Nanobody designs against a GyrI-like domain-containing protein

The target is a GyrI-like domain-containing protein from Euryarchaeota.

Target sequence: MEIKLKKTEEKQVAYIFYTGPVEDMGDLIGEIVDWMMAQNVEMTGPPYSAYYTSPAEVAPQDMQYEMGVPFAGQASEAGKVKIKTMPVQKVISAIHKGPYSEVGPVYEVLMNKVIEDGYQMIGAPIEIYFNSPMEVPESDLLTEIQFPVVKI

Starting nanobody, numbered sequentially along the chain: QVQLVESGGGLVQAGGSLRLSCAASERLSRYYVMGWFRQAPGKEREFVAAINWSGDYTDYADSVKGRFTISRDNNKNTISLQMNSLKPEDTAVYYCAARFNFSSDNSEKRYRHWGQGTQVTVSS

Co-folded model of the target and the binder:
């Protein structure tokens, strides 16, 4: 597994903040995509999530996270859909190939790397979904995990 | 906005066949898993079949496996349900529906878009 230190790019995203099971994430992306169709704007990259709670610490219905999609064009917030600019960030990242349920070891490896290299996390972990279980077998799913960091 | 439009319902004898169709926009049909649900009088709405954009994912309720075939026509942005060997128990309103392709399962709550329904009646 290759671990990378990199800077992200500034991007405009449409997102929904959600409290509930992570199994609902596809419904949130669907709501954002419907908003994009209504606003006549285009997706410019893969969907992402940012996790504000851990499944080890809260019940599934109490998970707090956001789902978002980068987009281009002019649009107005509507319903649950919000707009923000994600800034340039330094991240320590790795790509997980496989089922979403098997991502845990990747988090452990990244956290160890953060400590080993003298970094501190400054934000929620981000997952970026490059493909979908409706497109590929679970063994071929590609998910990037990003830890936003600063040097200490 | 984009709507789902069913057609092809009607009255048919037991053992007969019927073909339902559902039209959607190109963007909705590309991003969504399309499917069919049905609701018989006095019963809860139940899953029948689903298909993804490429057609390489399909799923069927056990009660219709081997008799019903879901398919798609990319040129028309339609999905179809071929219903063979129909039984009186297949009598229901049939709904076309769509869920986002990252949604976790075929539970009714995952389906964001719904048609108005078309009646299928199978006589003895």
């Amino acid at each position: 597994m290759e671990i990378k230190l990199k800077k992200t790019e500034e991007k405009q995203v449409a997102y929904i903040f959600y409290t509930g099971p992570v199994e609902d994430m596809g419904d949130l992306i669907g709501e954002i995509v419907d908003w994009m169709m209504a606003q006549n704007v285009e997706m410019t990259g893969p969907p992402y999530s940012a996790y504000y709670t851990s499944p080890a610490e809260v019940a599934p219905q109490d998970m707090q996270y956001e789902m978002g999609v980068p987009f281009a064009g002019q649009a107005s917030e509507a319903g649950k859909v919000k707009i923000k600019t994600m800034p340039v960030q330094k991240v320590i990242s790795a790509i997980h190939k496989g089922p979403y349920s098997e991502v845990g070891p990747v988090y452990e490896v990244l956290m160890n790397k953060v400590i080993e290299d003298g970094y501190q996390m400054i934000g929620a972990p981000i997952e970026i979904y490059f493909n979908s279980p409706m497109e590929v077998p679970e063994s071929d799913l590609l998910t990037e995990i990003q830890f936003p960091v600063v040097k200490i | 906005q984009v709507q789902l439009v069913e057609s092809g319902g009607g009255l048919v004898q037991a053992g007969g066949s019927l073909r339902l169709s559902c039209a959607a926009s190109e963007r909705l049909s590309r991003y969504y898993v399309m499917g069919w649900f049905r609701q018989a009088p006095g019963k809860e709405r139940e899953f029948v079949a689903a298909i993804n954009w490429s057609g390489d994912y399909t799923d069927y309720a056990d009660s219709v496996k081997g008799r019903f075939t879901i398919s798609r026509d990319n040129n028309k942005n339609t999905i179809s349900l071929q219903m063979n060997s129909l039984k009186p128990e297949d009598t229901a309103v049939y709904y076309c529906a769509a869920r986002f392709n990252f949604s976790s399962d075929n539970s009714e709550k995952r389906y964001r878009h719904w048609g108005q329904g078309t009646q299928v009646t199978v006589s003895s």

All structures and binding outcomes here are computed predictions, with nothing measured.

The first design mutates the binder's alanine 50 to valine and tyrosine 57 to phenylalanine, a pair worth a look because it is predicted to improve binding. Both sit in CDR2. Ala50 makes no steady contact, whereas Val50 reaches the target's Met134, and Phe57 rests against that methionine as Tyr57 did. A more nonpolar enclosure plausibly suits its greasy side chain, though neither mutation is tested alone. This design becomes the baseline.

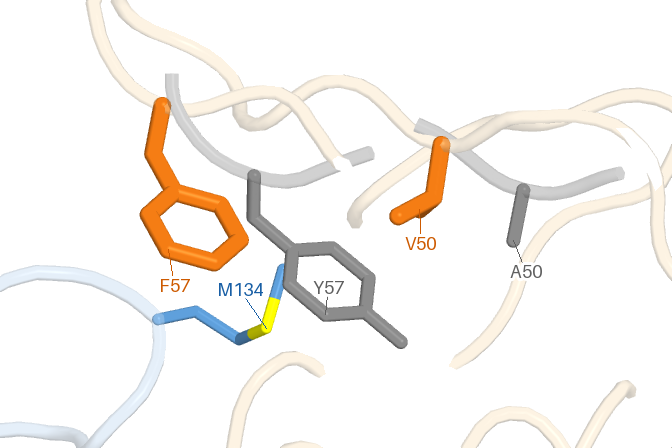
Tyrosine 57 to phenylalanine and alanine 50 to valine beside the target's Met134, with old side chains gray, new ones orange and target residues blue. Here and below, any dashes link polar atoms that lie close in one sampled model; the text follows the consensus of the predictions, so the two can differ.

Introduce tyrosine 32 to tryptophan, asparagine 52 to isoleucine and arginine 99 to tyrosine, and what you get is a steep decline in predicted binding. The complex has no reliable pose. In the baseline, CDR1's Tyr32 hydrogen bonds to the target's Asp34 and Gly30 backbone, CDR2's Asn52 bonds to the Met134 backbone, and CDR3's Arg99 only grazes Met134. Isoleucine cannot make that side-chain hydrogen bond and tryptophan lacks the hydroxyl, so either could contribute. The baseline stays.

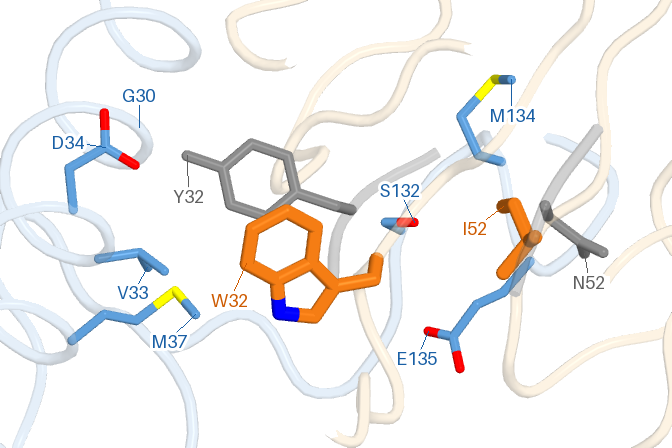
Tyrosine 32 to tryptophan and asparagine 52 to isoleucine, with target residues including Gly30, Asp34 and Met134.

In the arginine 110 to histidine variant, the binder's predicted hold on the target is weaker. Arg110, in CDR3, forms salt bridges with the target's Asp24 and Asp27 and a hydrogen bond to the Glu23 backbone. His110 retains only Asp27, through a hydrogen bond and packing. A shorter, mostly neutral side chain probably serves this acidic helix less well when nothing else supplies the charge. The mutation is dropped.

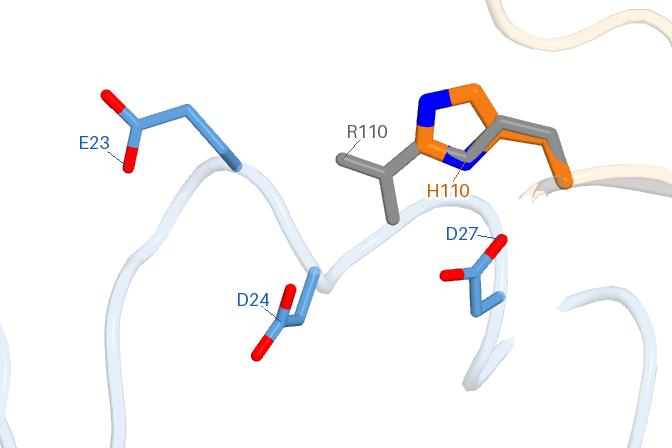
Arginine 110 to histidine beside the target's Glu23, Asp24 and Asp27.

Combining serine 29 to threonine, valine 50 to leucine and arginine 110 to glutamate is worth a look, because it is predicted to impair binding severely. No dependable pose emerges. Ser29 in CDR1 hardly meets the target's Val33, and Val50 already fits against Met134, where leucine may crowd it. Charge repulsion is a likely contributor, since glutamate would face the aspartates that Arg110 pairs with, but the effects cannot be separated. None is kept.

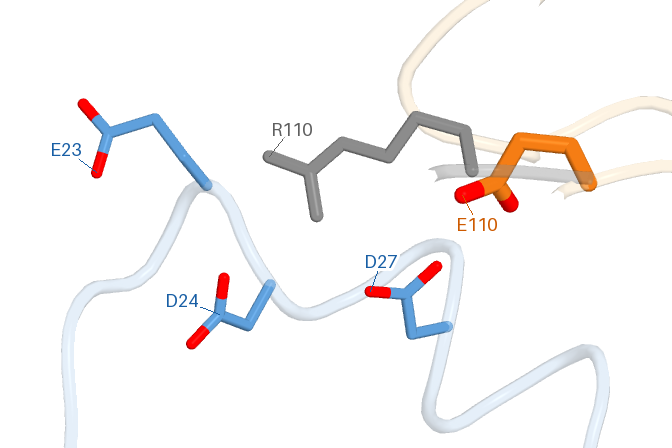
Arginine 110 to glutamate with the target's Glu23, Asp24 and Asp27.

Introduce tyrosine 31 to arginine and the result is an improvement in predicted binding. This CDR1 position lies against the target's Met43 with either side chain. The new contacts appear in CDR3, where Asn101 adds a hydrogen bond to the target's Ser132 and Phe102 meets Met67. The flexible arginine may let the neighboring loop settle better, although its own contacts do not explain the gain. Arg31 joins the baseline.

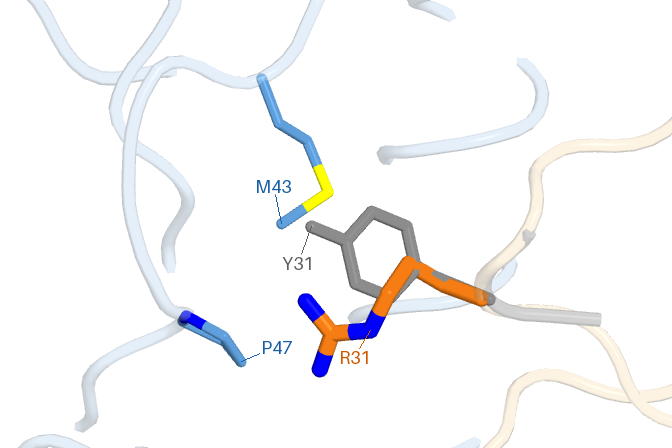
Tyrosine 31 to arginine near the target's Met43 and Pro47.

With serine 29 to glutamine and arginine 99 to tyrosine, the binder's modelled hold is weaker. Gln29 brushes the target's Met43 instead of Val33 and Met37, and Tyr99 remains as marginal to Met134 as arginine was. Elsewhere, the binder's Val2 picks up the target's Met37, Arg27 bonds to Asn40, and Arg31 moves from Met43 to Pro47. The binder's Tyr32 loses its hydrogen bonds to Gly30 and Asp34, suggesting that CDR1 shifts into a less favorable position. The baseline is unchanged.

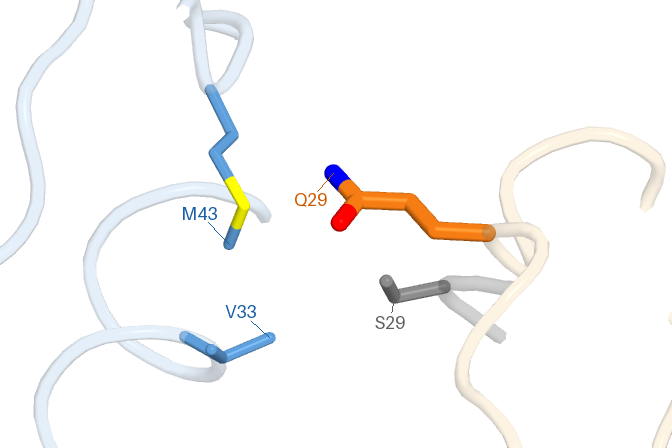
Serine 29 to glutamine with the target's Val33 and Met43.

The design with phenylalanine 57 to leucine, phenylalanine 102 to leucine and arginine 110 to lysine merits a look, because it is expected to impair binding greatly. Its placement on the target is uncertain. In the baseline, Phe57 covers the target's Met134, and Phe102 nestles among Met25, Gly26, Met67 and Tyr129. Leucine is hydrophobic but lacks their broad flat faces, while lysine keeps the charge of Arg110 with less hydrogen-bonding capacity. These conservative losses may add up, and all are discarded.

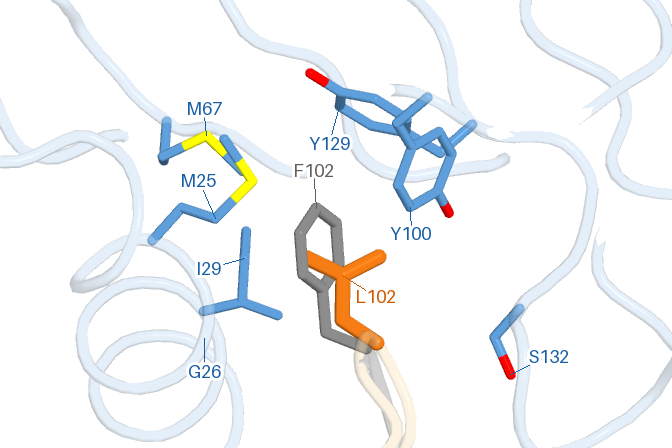
Phenylalanine 102 to leucine among target residues including Met25, Gly26, Met67 and Tyr129.

Introduce arginine 99 to tryptophan and you get a large decline in computed binding, with no trustworthy pose. Arg99 only skims the target's Met134, so direct contacts do not explain this. Tyr99 allowed a pose in its earlier combination; the larger indole may disturb the base of CDR3. Arg99 stays.

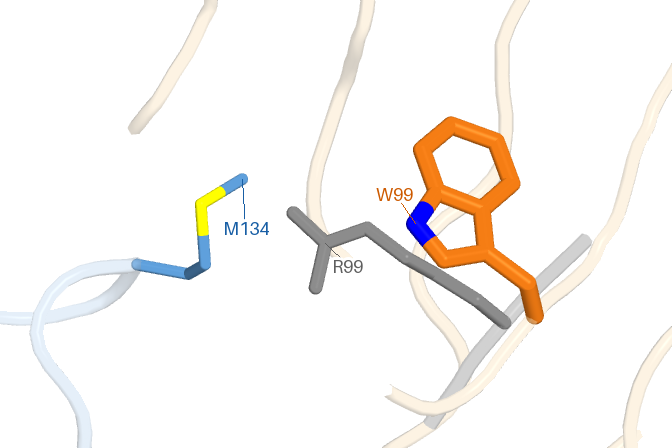
Arginine 99 to tryptophan near the target's Met134, with the variant overlaid on the baseline pose.

In the variant with valine 33 to threonine and arginine 110 to glutamate, the predicted hold is far weaker. The model finds no convincing arrangement. The binder's Val33, in CDR1, packs against the target's Met134, and threonine would put a hydroxyl into that nonpolar contact. Glu110 would again bring negative charge toward Asp24 and Asp27. Both designs containing it fare badly, consistent with repulsion, though neither isolates it. The baseline stands.

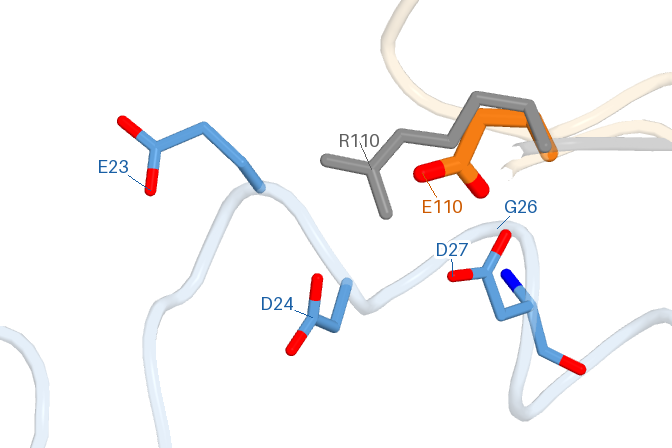
Arginine 110 to glutamate near the target's Glu23, Asp24 and Asp27, with the variant overlaid on the baseline pose.

Changing asparagine 101 to aspartate, lysine 109 to arginine and arginine 110 to glycine, all in CDR3, is worth a look because it is predicted to improve binding. Asn101 hydrogen bonds to the target's Ser132; Asp101 instead packs against Ser132 and bonds to the Met134 backbone, whose amide suits a carboxylate. It also keeps the packing against Met134. Gly110 gives up the arginine's salt bridges, but Arg109, replacing a lysine that scarcely reached Asp27, now pairs with Asp24 and lies against Glu23.

The positive contact thus moves one position along the loop, perhaps helped by glycine's flexibility, which could explain why losing Arg110 is tolerated here. The binder's Arg31 trades the target's Met43 for a hydrogen bond to Ser132, and Phe102 exchanges Met67 for the target's Ile29 and Tyr100. The credit belongs to the set, which enters the baseline together.

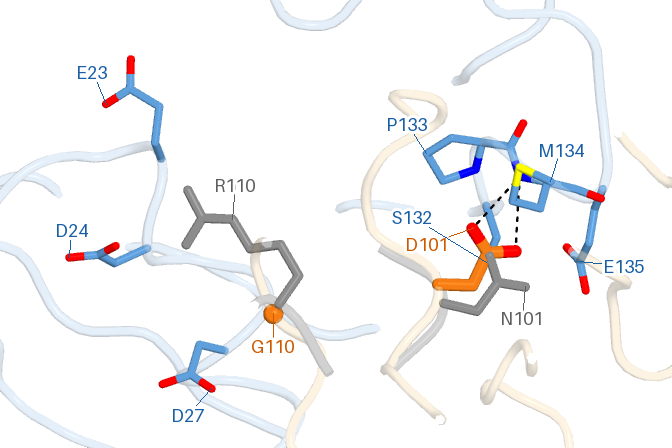
Asparagine 101 to aspartate and arginine 110 to glycine, with target residues including Asp24, Asp27, Ser132 and Met134.

Introduce aspartate 101 to serine and phenylalanine 102 to arginine, and what you get is a sharp decline in predicted binding. No pose is well supported. Serine may be too short to reproduce the bond from Asp101 to the target's Met134 backbone. Arginine would place a charge in the largely nonpolar site that Phe102 fills among the target's Met25, Gly26, Ile29, Tyr100 and Tyr129. Neither is carried forward.

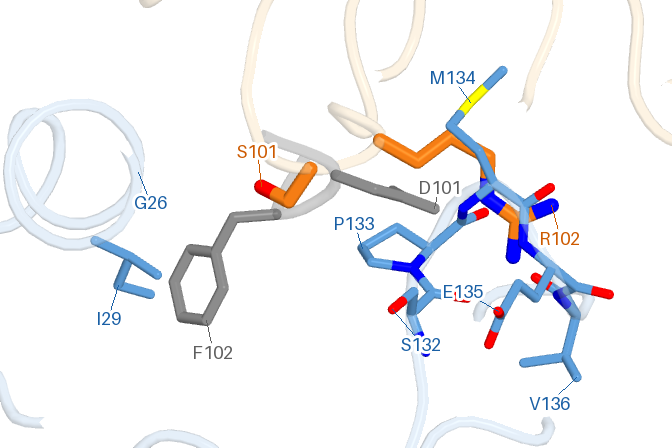
Phenylalanine 102 to arginine and aspartate 101 to serine near the target's Gly26, Ile29, Ser132 and Met134, overlaid on the baseline pose.

In the aspartate 101 to serine and arginine 109 to asparagine variant, the computed hold is much weaker. Again the pose is unresolved, this time with Phe102 intact. Ser101 risks the backbone bond to the target's Met134, and short, neutral Asn109 cannot replace the salt bridge to Asp24. Ser101 is common to both poor results but is never tested alone. The baseline remains.

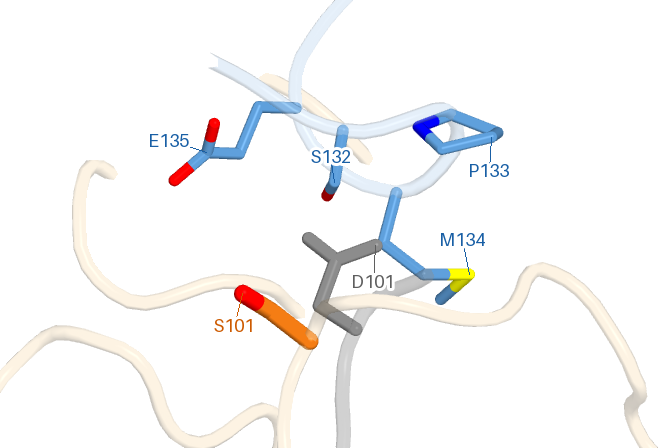
Aspartate 101 to serine beside the target's Ser132, Pro133, Met134 and Glu135.

A design with tyrosine 32 to histidine, aspartate 59 to asparagine and phenylalanine 100 to valine is worth a look, because it leaves predicted binding about the same. His32 loses the tyrosine's hydrogen bonds and only brushes the target's Val33 and Met37. Position 59 in CDR2 has no steady contact either way. In CDR3, Val100 keeps the packing against the target's Ile29 and Val33 and adds Gly30. The Tyr32 bonds therefore seem dispensable in this combination. With no gain, the baseline stays.

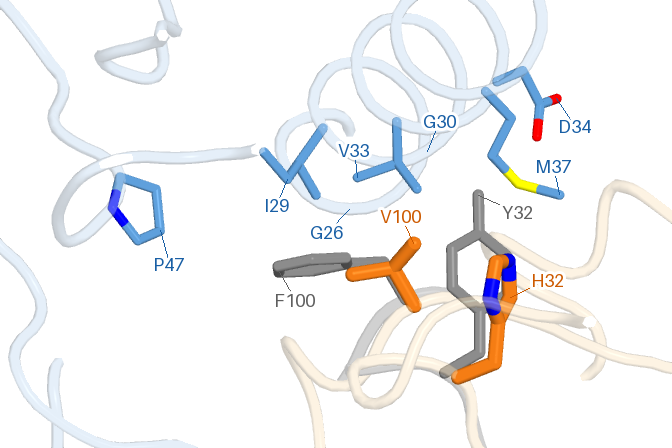
Phenylalanine 100 to valine and tyrosine 32 to histidine, with target residues including Ile29, Gly30, Val33 and Asp34.

Introduce tyrosine 32 to arginine, phenylalanine 100 to tyrosine and serine 103 to isoleucine, and the result is a major decline in modelled binding. The binder has no credible placement. Arginine might pair with the target's Asp34 but cannot mimic the ring resting on Val33. The binder's Tyr100 would bring a hydroxyl toward the nonpolar Ile29 and Val33, and Ile103 adds bulk where serine just skirts Pro133 and Met134. The cause is unresolved, and none is retained.

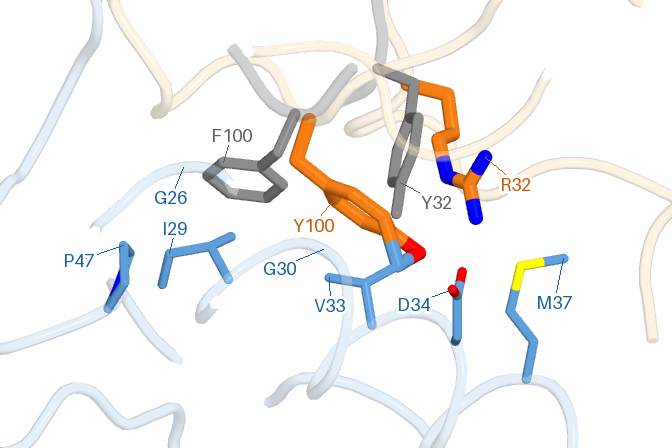
Phenylalanine 100 to tyrosine and tyrosine 32 to arginine, with target residues including Ile29, Gly30, Val33 and Asp34.

In the variant with only phenylalanine 100 to valine, the predicted hold is essentially unchanged. Valine again covers the target's Ile29, Gly30 and Val33. The binder's Arg31 gains packing against the target's Val33, Met43 and Pro47, while Tyr32 loses its bond to the Gly30 backbone. A ring appears unnecessary at position 100, but valine offers no advantage, so Phe100 stays.

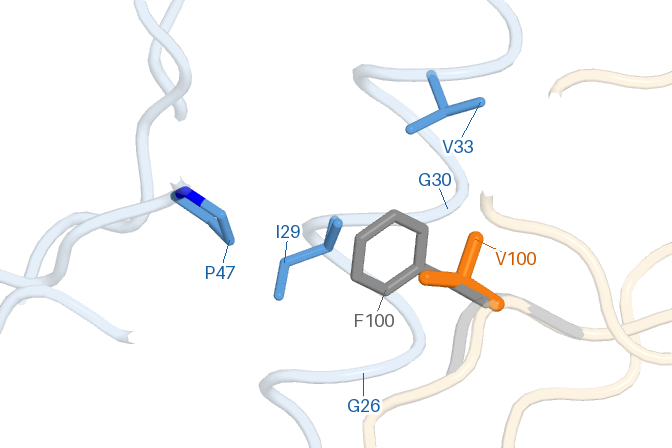
Phenylalanine 100 to valine with the target's Gly26, Ile29, Gly30, Val33 and Pro47.

Combining phenylalanine 100 to leucine, phenylalanine 102 to tryptophan and arginine 112 to tryptophan is worth a look, because it is predicted to impair binding heavily. No reliable complex results. Arg112, in CDR3, normally lies across the target's Gly30 and Glu31 and forms salt bridges with Asp27 and Asp34, which tryptophan cannot do. Trp102 may also overfill its site. Leu100 seems a lesser suspect given the tolerance for valine, though it is not isolated. The baseline is kept.

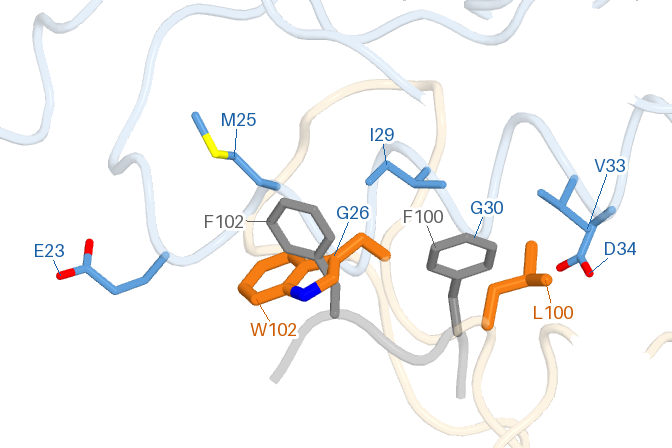
Phenylalanine 102 to tryptophan and phenylalanine 100 to leucine near the target's Met25, Gly26, Ile29 and Val33, overlaid on the baseline pose.

The best design overall is the tenth, carrying Arg31, Val50, Phe57, Asp101, Arg109 and Gly110. It is predicted to bind far better than the start, and its interface is modelled with confidence.

Final sequence: QVQLVESGGGLVQAGGSLRLSCAASERLSRRYVMGWFRQAPGKEREFVAVINWSGDFTDYADSVKGRFTISRDNNKNTISLQMNSLKPEDTAVYYCAARFDFSSDNSERGYRHWGQGTQVTVSS

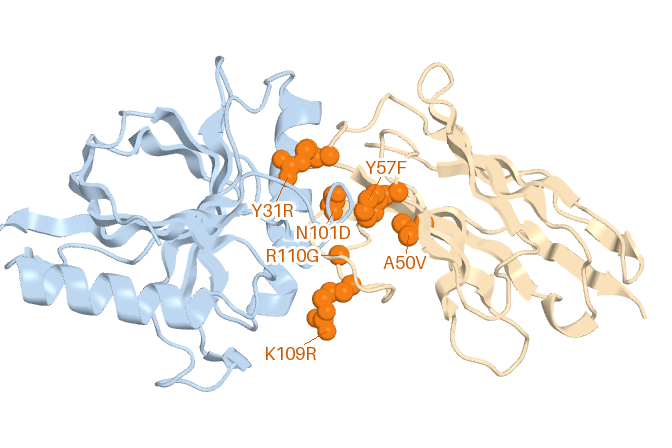
The final complex, with the target pale blue, the binder pale orange and side chains that differ from the start as orange spheres.

The predictions favor a binder that surrounds the target's Met134 with nonpolar side chains, here Val33, Val50 and Phe57, while Asn52 and Asp101 hydrogen bond to its backbone. They favor arginine at binder position 31, which ends up bonded to the target's Ser132. Phe102 fills the site by the target's Met25, Ile29 and Tyr129, and every replacement fares badly, although always alongside other mutations. Binder position 100 accepts either phenylalanine or valine against the target's Ile29 and Val33.

Along the acidic helix, the predictions favor arginine at 109 or 110 to reach the target's Asp24, with Arg112 spanning Asp27 and Asp34. The binder's Tyr32 and His113 add hydrogen bonds to Asp34, though the tyrosine is replaceable in one combination. The clearest things to avoid are tryptophan at 99 and histidine in place of a salt-bridging Arg110. Evidence from combined mutations also argues against glutamate at 110, serine at 101, and giving up the positive charge at 109 or 112.